# Varying a nanobody against a Flavobacteriaceae sorting domain protein

The target was a secretion system C-terminal sorting domain-containing protein from Flavobacteriaceae.

Target sequence: MLGGSTAFAQSGLRYNNEPRYANQNIEGLSIYPNPAVSNGKLYIESTKNEPKEVELYNVVGKKVFTTTVNNRELNLPYSVNAGIYIMKIKESNATATRKIVVK

Starting nanobody, numbered sequentially rather than by an antibody scheme: EVQLVESGGGVVQPGRSLRLSCAASGFTISDDDMHWVRQAPGKGLEWIGNIMSDGDILYNPSLKSLVTISRDDSTNTLYLQMNSLRAEDTAIYYCARLNIDDVDDDDDDIYISWGKGTLVTVSS

Structure prediction before any mutation:
């Protein structure tokens, strides 16, 4: 019964799998503080400073949080515990992916 | 070729301790963020904790008092010490490597490489 495939192969999960040409970079992107503090505030800035769609994933690939950031401030909710997260950011036609440490 | 091989699983009685190992090859474990993750029967993946390249260790707050992560750089091996085991700790335990492949400094390609897992069964 347990002789079949039982677990993950020796392969990784990709969080940023788009071709380079698909979107432009987010110019001047700055995310701080990193490490962030649980239930704390992050600042997400860019040269254009336009509204940003933000998704936060944990290391097992589950989206734990999503929001729109209109004024560079992002409040991490209580549900985002200490850990390592992958943040995906979209601003107009530009995208970015960043590692965020929450302590 | 990157390989992660977990070992040390087995059947243990409640209240006992167990140390799991993750032998790594194809990379130096002190260069990357190394993680322990588990999957109980019928459940999703649960992050246990990590040790970062600088040696900082983070734990899932719900497991923090029960587990200890360590690393032996001379044997390229990651460890998970588990204490006071309970039936709910029955799971397949995986080690994982978080690797960042940063092309052109604009975006990160972030990979997680997984081992095969080792089964821990906590049963009377």
């Amino acid at each position: 019964m347990l002789g079949g495939s039982t677990a993950f192969a020796q392969s990784g999960l990709r969080y940023n799998n788009e071709p380079r040409y698909a979107n432009q970079n987010i110019e001047g992107l700055s995310i701080y503080p990193n490490p962030a503090v649980s239930n704390g505030k992050l600042y997400i800035e860019s040269t254009k400073n336009e509204p940003k769609e933000v998704e936060l994933y944990n290391v097992v690939g589950k989206k734990v949080f999503t929001t729109t950031v209109n004024n560079r401030e992002l409040n991490l909710p209580y549900s985002v515990n200490a850990g390592i997260y992958i943040m995906k950011i979209k601003e107009s036609n530009a995208t970015a992916t960043r590692k965020i440490v929450v302590k | 070729e990157v390989q992660l091989v977990e070992s040390g699983g087995g059947v243990v009685q409640p209240g006992r301790s167990l140390r799991l190992s993750c032998a790594a090859s194809g990379f130096t474990i002190s260069d990357d963020d190394m993680h322990w993750v588990r999957q109980a029967p019928g459940k999703g993946l649960e992050w246990i904790g990590n040790i970062m390249s600088d040696g900082d260790i983070l734990y899932n707050p719900s497991l923090k008092s029960l587990v200890t992560i360590s690393r032996d750089d001379s044997t390229n091996t990651l460890y998970l010490q588990m204490n006071s085991l309970r039936a709910e700790d029955t799971a397949i335990y995986y080690c994982a490597r978080l690797n960042i492949d940063d092309v052109d400094d604009d975006d990160d390609d972030i990979y997680i490489s997984w081992g095969k897992g080792t089964l821990v069964t906590v049963s009377s």

All structures and binding effects below were predicted by a model, and experiments might tell a different story.

## 1. I29V and D56E

Together, I29V and D56E left predicted binding unchanged. Position 29, in CDR1, had no stable contact with either side chain. In CDR2, the longer Glu56 preserved the salt bridge to target Lys103 and also rested against it. The starting design remained the template, the best design so far and the basis for the next candidate.

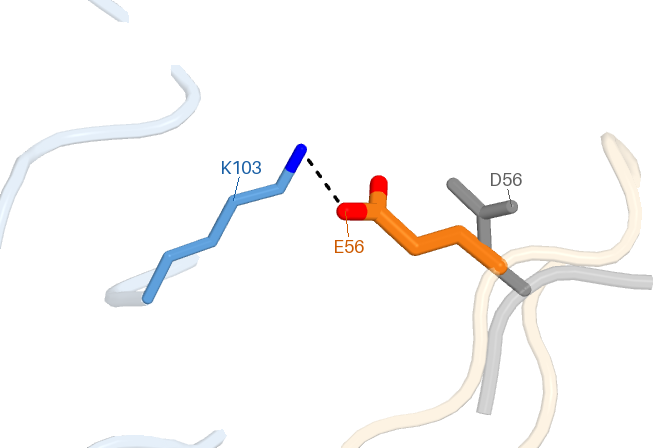
D56E beside target Lys103, with the old side chain gray, the new one orange and the target blue. These views use one predicted model apiece and draw its polar contacts as dashes; the text counts only contacts that most of the models share.

## 2. I100V

The predicted effect of I100V, in CDR3, was positive. Valine lay against target Lys99 just as isoleucine had. Nearby, binder Asp108 gained hydrogen bonds to the target backbone at Thr97 and Lys99, and binder Ile110 reached that same lysine. The smaller side chain may have let the loop settle closer. This candidate became the template.

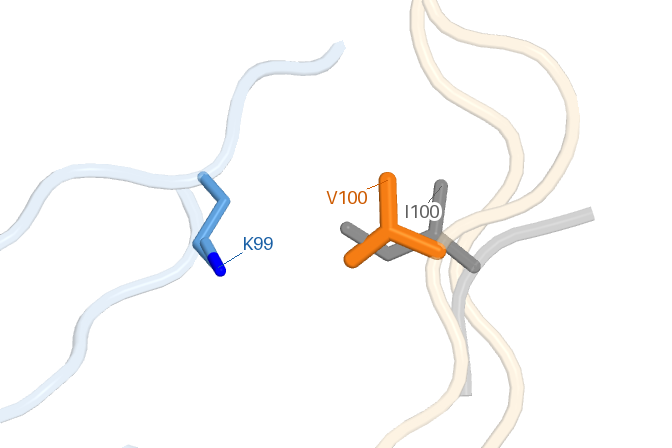
I100V next to target Lys99.

## 3. L58M and D107A

L58M and D107A were predicted to be tolerated, but were not kept. In CDR2, Met58 stayed on target Gly83 and exchanged Lys103 for Ile84. In CDR3, Ala107 gave up salt bridges to target Arg20 and Arg98 and a hydrogen bond to the Thr97 backbone, and the binder moved. The contacts did not explain why these losses cost so little.

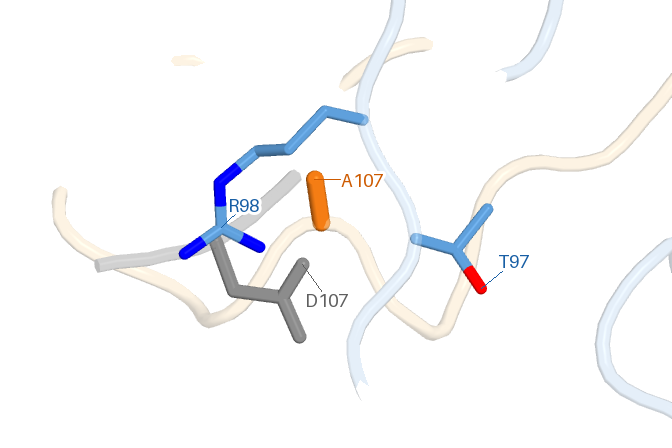
D107A near target Thr97 and Arg98, with the old binder overlaid on the new pose.

## 4. N50F and V100E

Combining N50F with V100E sharply reduced predicted binding, and the binder could no longer be placed reliably. In the template, Asn50 of CDR2 had grazed target Ile84, while Val100 lay against target Lys99. A bulky ring may have crowded the interface, or a charge may have suited the valine's site poorly. Both mutations were dropped.

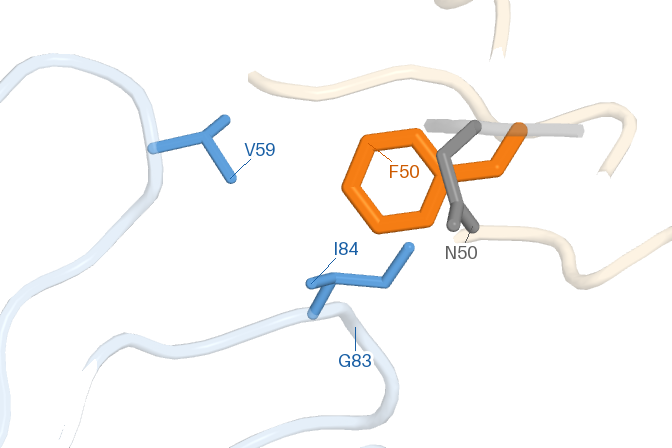
N50F with target Val59, Gly83 and Ile84.

## 5. D104N

Predicted binding was unchanged by D104N, so the template stood. This CDR3 aspartate had no consistent partner, and asparagine only brushed target Asn25, suggesting that the charge mattered little.

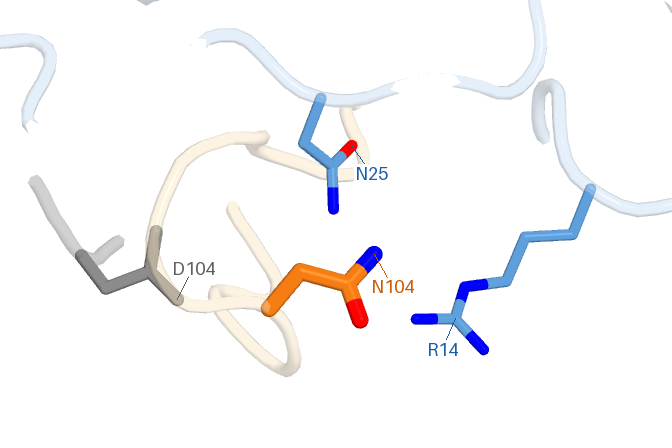
D104N near target Arg14 and Asn25, with the old binder overlaid on the new pose.

## 6. D107N

D107N had a neutral predicted effect and was not adopted. Asparagine kept the hydrogen bond to the target's Thr97 backbone but lost the salt bridges to Arg20 and Arg98. The binder repositioned, and its Asp104 gained a hydrogen bond to target Asn25. As in candidate 3, the charge at 107 appeared dispensable.

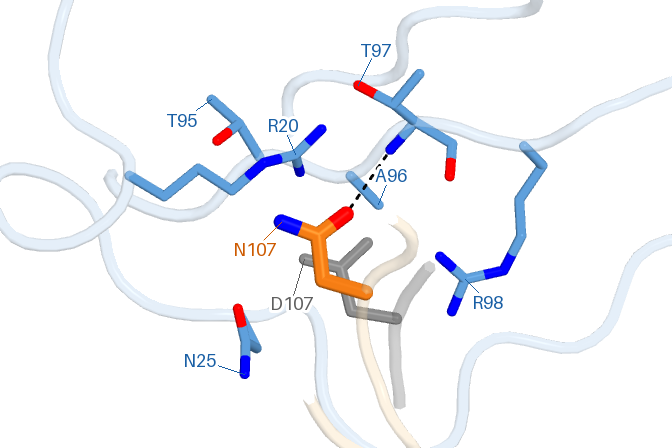
D107N among target Arg20, Ala96, Thr97 and Arg98.

## 7. L98W

L98W was predicted to be damaging and was discarded. Leu98, at the start of CDR3, had made only glancing contact with target Val59, Ile84 and Lys99. With tryptophan, no dependable complex emerged, perhaps because the space could not take so large a ring.

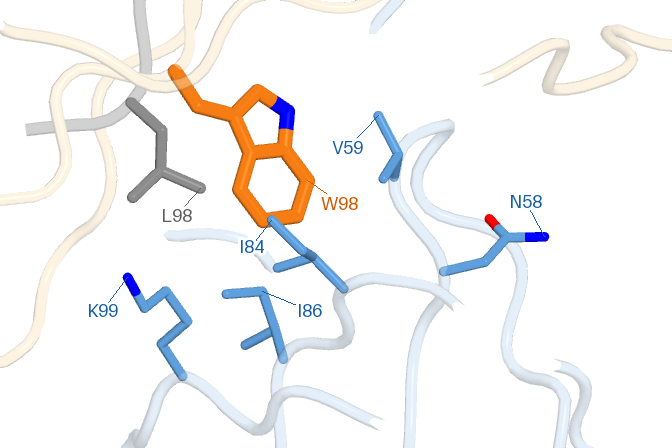
L98W with target Val59, Ile84, Ile86 and Lys99.

## 8. D106Y and Y111T

With D106Y and Y111T, both in CDR3, predicted binding was greatly improved. Asp106 had leaned on target Asn25, whereas Tyr106 spread across target Glu27, Gly28 and Leu29 and retained the backbone hydrogen bond to Arg98. Thr111 lost the old contact with target Arg14 and merely skimmed Asn16. Salt bridges from binder Asp107 to target Arg98 and from binder Asp109 to target Arg20 also disappeared.

The broad ring at 106 plausibly outweighed those losses, although neither mutation was tested alone. Both entered the template.

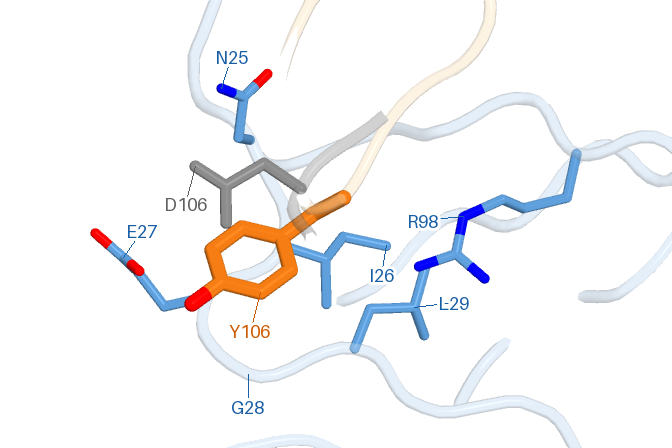
D106Y beside target Asn25 through Leu29 and Arg98.

## 9. M52L

The predicted effect of M52L, in CDR2, was negative. Methionine had spanned target Ile84 and Val101, but leucine reached only Ile84, and binder Trp47 lost touch with target Ala82. A longer, flexible side chain probably fitted this hydrophobic surface better, and Met52 stayed.

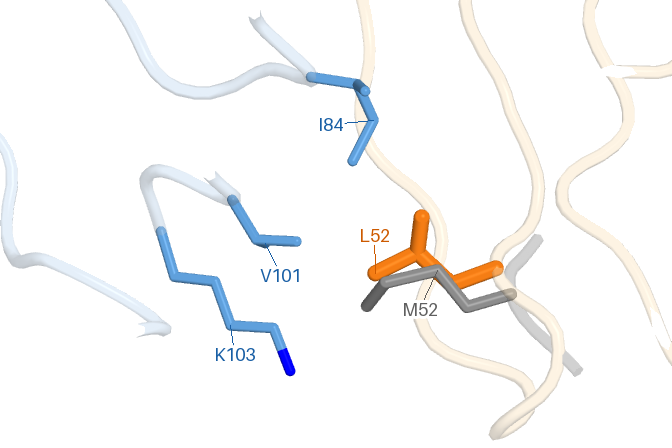
M52L with target Ile84, Val101 and Lys103.

## 10. D108Y

D108Y was predicted to be severely damaging and was left behind. Tyrosine still met target Arg98, but the hydrogen bonds to the Thr97 and Lys99 backbone vanished. The binder moved, and its Tyr106 slipped off target Gly28 and Leu29. The ring seemed unable to replace a smaller polar group against this target strand.

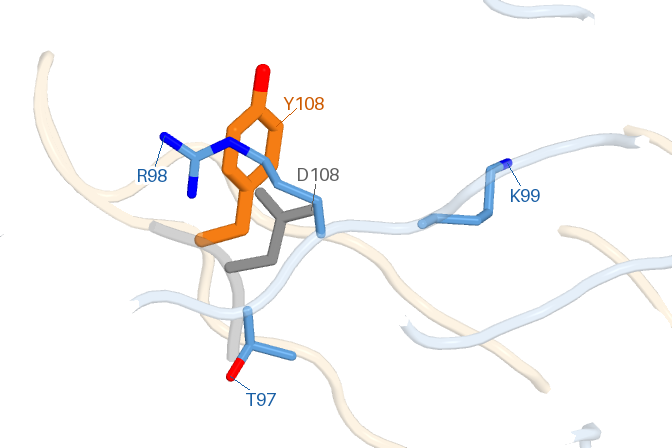
D108Y along target Thr97, Arg98 and Lys99.

## 11. D108Q

At the same position, D108Q was predicted to be advantageous. Glutamine kept the aspartate's contacts with the target: backbone pairing with Thr97, packing against Arg98 and a hydrogen bond to the Lys99 backbone. Binder Asp109 regained its salt bridge to target Arg20, and binder Ile110 added contact with target Arg98. A neutral amide may have supplied the hydrogen bonding at a lower cost of shedding water. Gln108 joined the template.

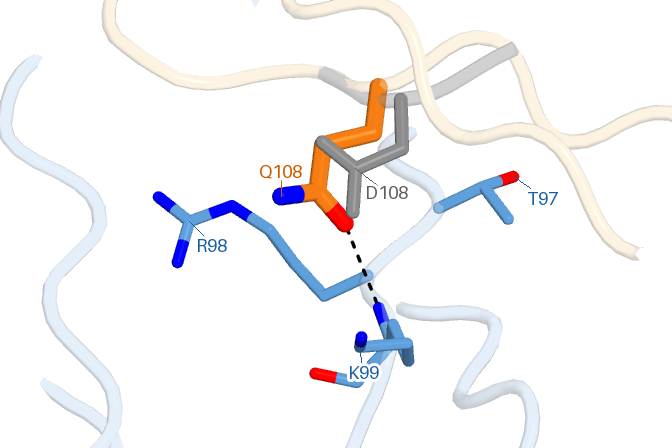
D108Q along target Thr97, Arg98 and Lys99.

## 12. D56Q

D56Q left predicted binding about where it was. The salt bridge to target Lys103 gave way to a faint contact, so that charge pair probably contributed little, as is common for salt bridges open to water. The template kept Asp56.

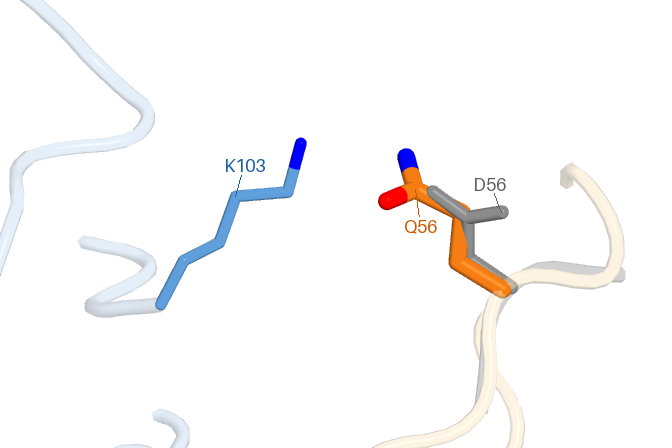
D56Q beside target Lys103.

## 13. I112V

In CDR3, I112V was predicted to be tolerated. Valine held on to target Leu13 and Arg14, adding contact with Tyr15 and backbone pairing with Asn16. However, binder Ile110 lost its own contacts with target Leu13 and Arg14. Gains and losses apparently cancelled, and the template was retained.

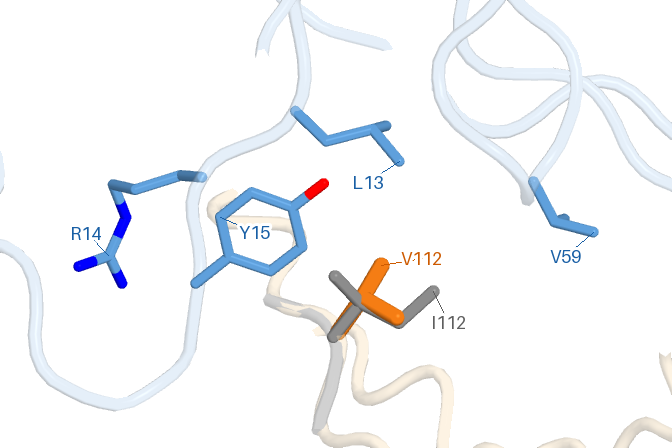
I112V with target Leu13, Arg14, Tyr15 and Val59.

## 14. L58I

The predicted effect of L58I was neutral. Isoleucine touched target Ala82 and Lys103 in place of Gly83. Together with candidate 3, this suggested that the site accepted several hydrophobic shapes. Leu58 remained.

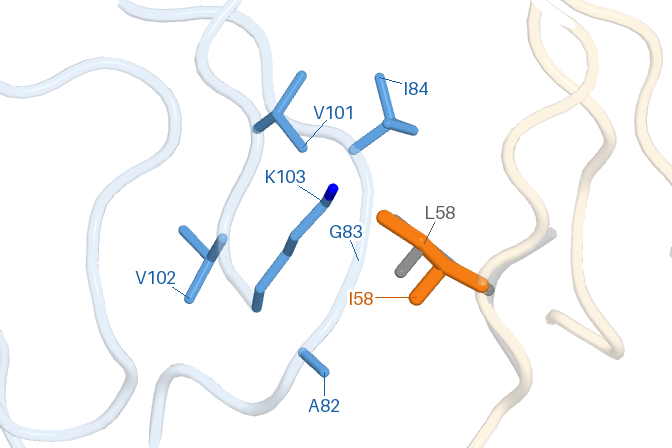
L58I near target Ala82, Gly83, Ile84 and Lys103.

## 15. Q108L and I112Y

Predicted binding was greatly reduced by Q108L with I112Y, and neither was kept. Leu108 touched target Thr97 but made none of the glutamine's hydrogen bonds. Tyr112 left target Leu13 and Arg14 for Val59, and in the altered pose binder Tyr106 came away from target Glu27 and Gly28. The lost bonds at 108 echoed candidate 10, though either mutation could have been responsible.

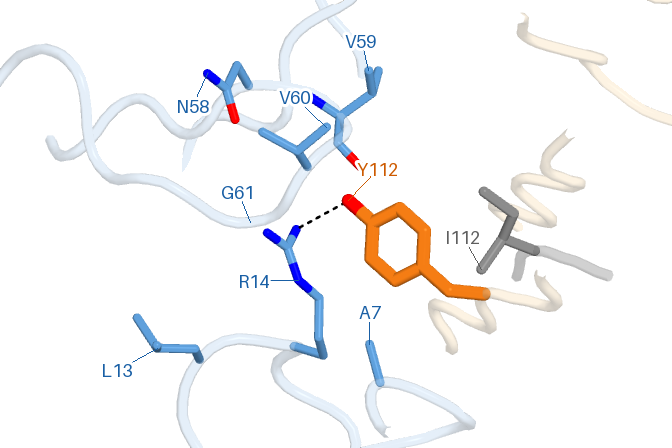
I112Y among target Leu13, Arg14, Val59 and Val60.

## 16. D33Y and L58D

The pairing of D33Y and L58D had a strongly negative predicted effect, with no trustworthy placement of the binder. D33Y removed the CDR1 carboxylate that had paired with target Lys99, while L58D put a charge where leucine had covered target Gly83. Either could have done the harm, and the template stood.

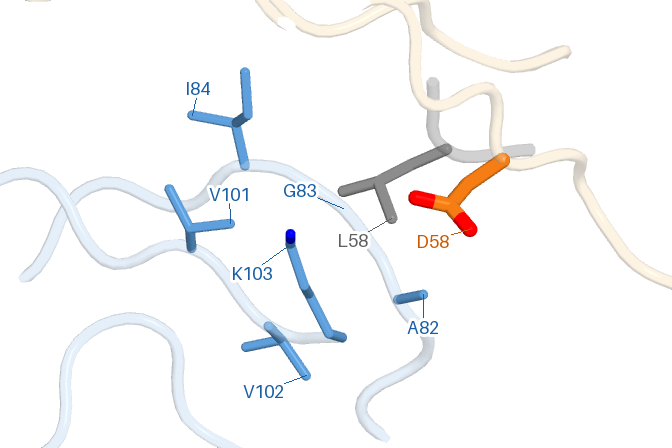
L58D near target Ala82, Gly83, Ile84 and Lys103.

## 17. L98V and T111W

L98V plus T111W was predicted to be highly damaging. Val98 lost the leucine's light contacts, while Trp111 lay against target Arg14, as threonine did in this template. The binder settled differently, pulling its Met52 off target Ile84 and Val101. That loss may have mattered, but it could not be traced to one mutation, and neither was carried forward.

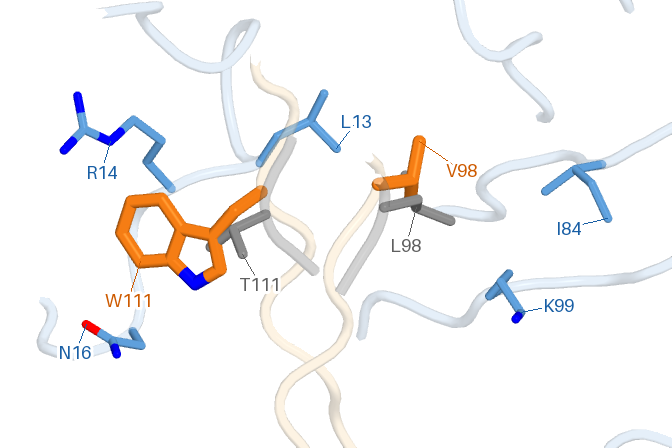
T111W and L98V with target Leu13, Arg14, Asn16, Ile84 and Lys99.

## The resulting design and what the target favored

Candidate 11 was the best overall. It carried I100V, D106Y, D108Q and Y111T, all in CDR3, and its predicted binding was greatly improved over the start.

Final sequence: EVQLVESGGGVVQPGRSLRLSCAASGFTISDDDMHWVRQAPGKGLEWIGNIMSDGDILYNPSLKSLVTISRDDSTNTLYLQMNSLRAEDTAIYYCARLNVDDVDDYDQDITISWGKGTLVTVSS

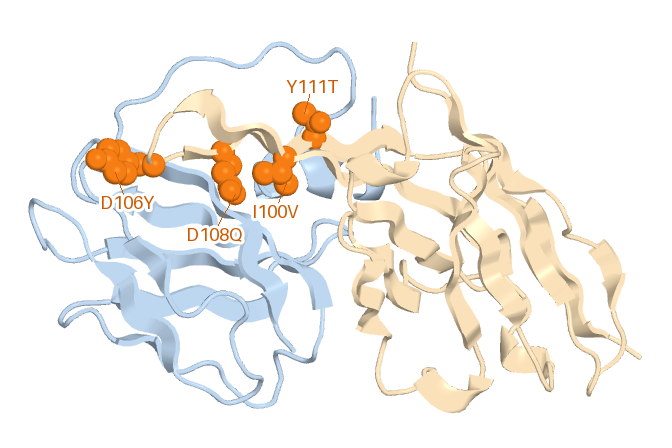
The whole final complex, with the target pale blue, the binder pale orange and side chains that differ from the start as orange spheres.

The predictions favored a CDR3 hydrogen-bonded along the target strand from Thr97 to Lys99. On the binder, that meant a slender polar side chain at 108, preferably glutamine, with valine at 100 and the hydrophobic Ile110 against the strand. They also favored Tyr106, lying over target Glu27 to Leu29, in combination with Thr111.

Outside CDR3, binder Met52 covered target Ile84 and Val101 better than leucine did, and binder Asp33 paired with target Lys99. The binder's His35, Val37, Leu45 and Trp47 met the largely hydrophobic target surface around Val59, Val60 and Ala82 to Ile84, though they were never varied.

The charges at binder positions 56, 104 and 107 each appeared optional, and modest hydrophobic swaps were tolerated at 58 and 112. The predictions argued against tryptophan at 98, tyrosine at 108 and leucine at 52, and against the combinations N50F with V100E, Q108L with I112Y, D33Y with L58D, and L98V with T111W.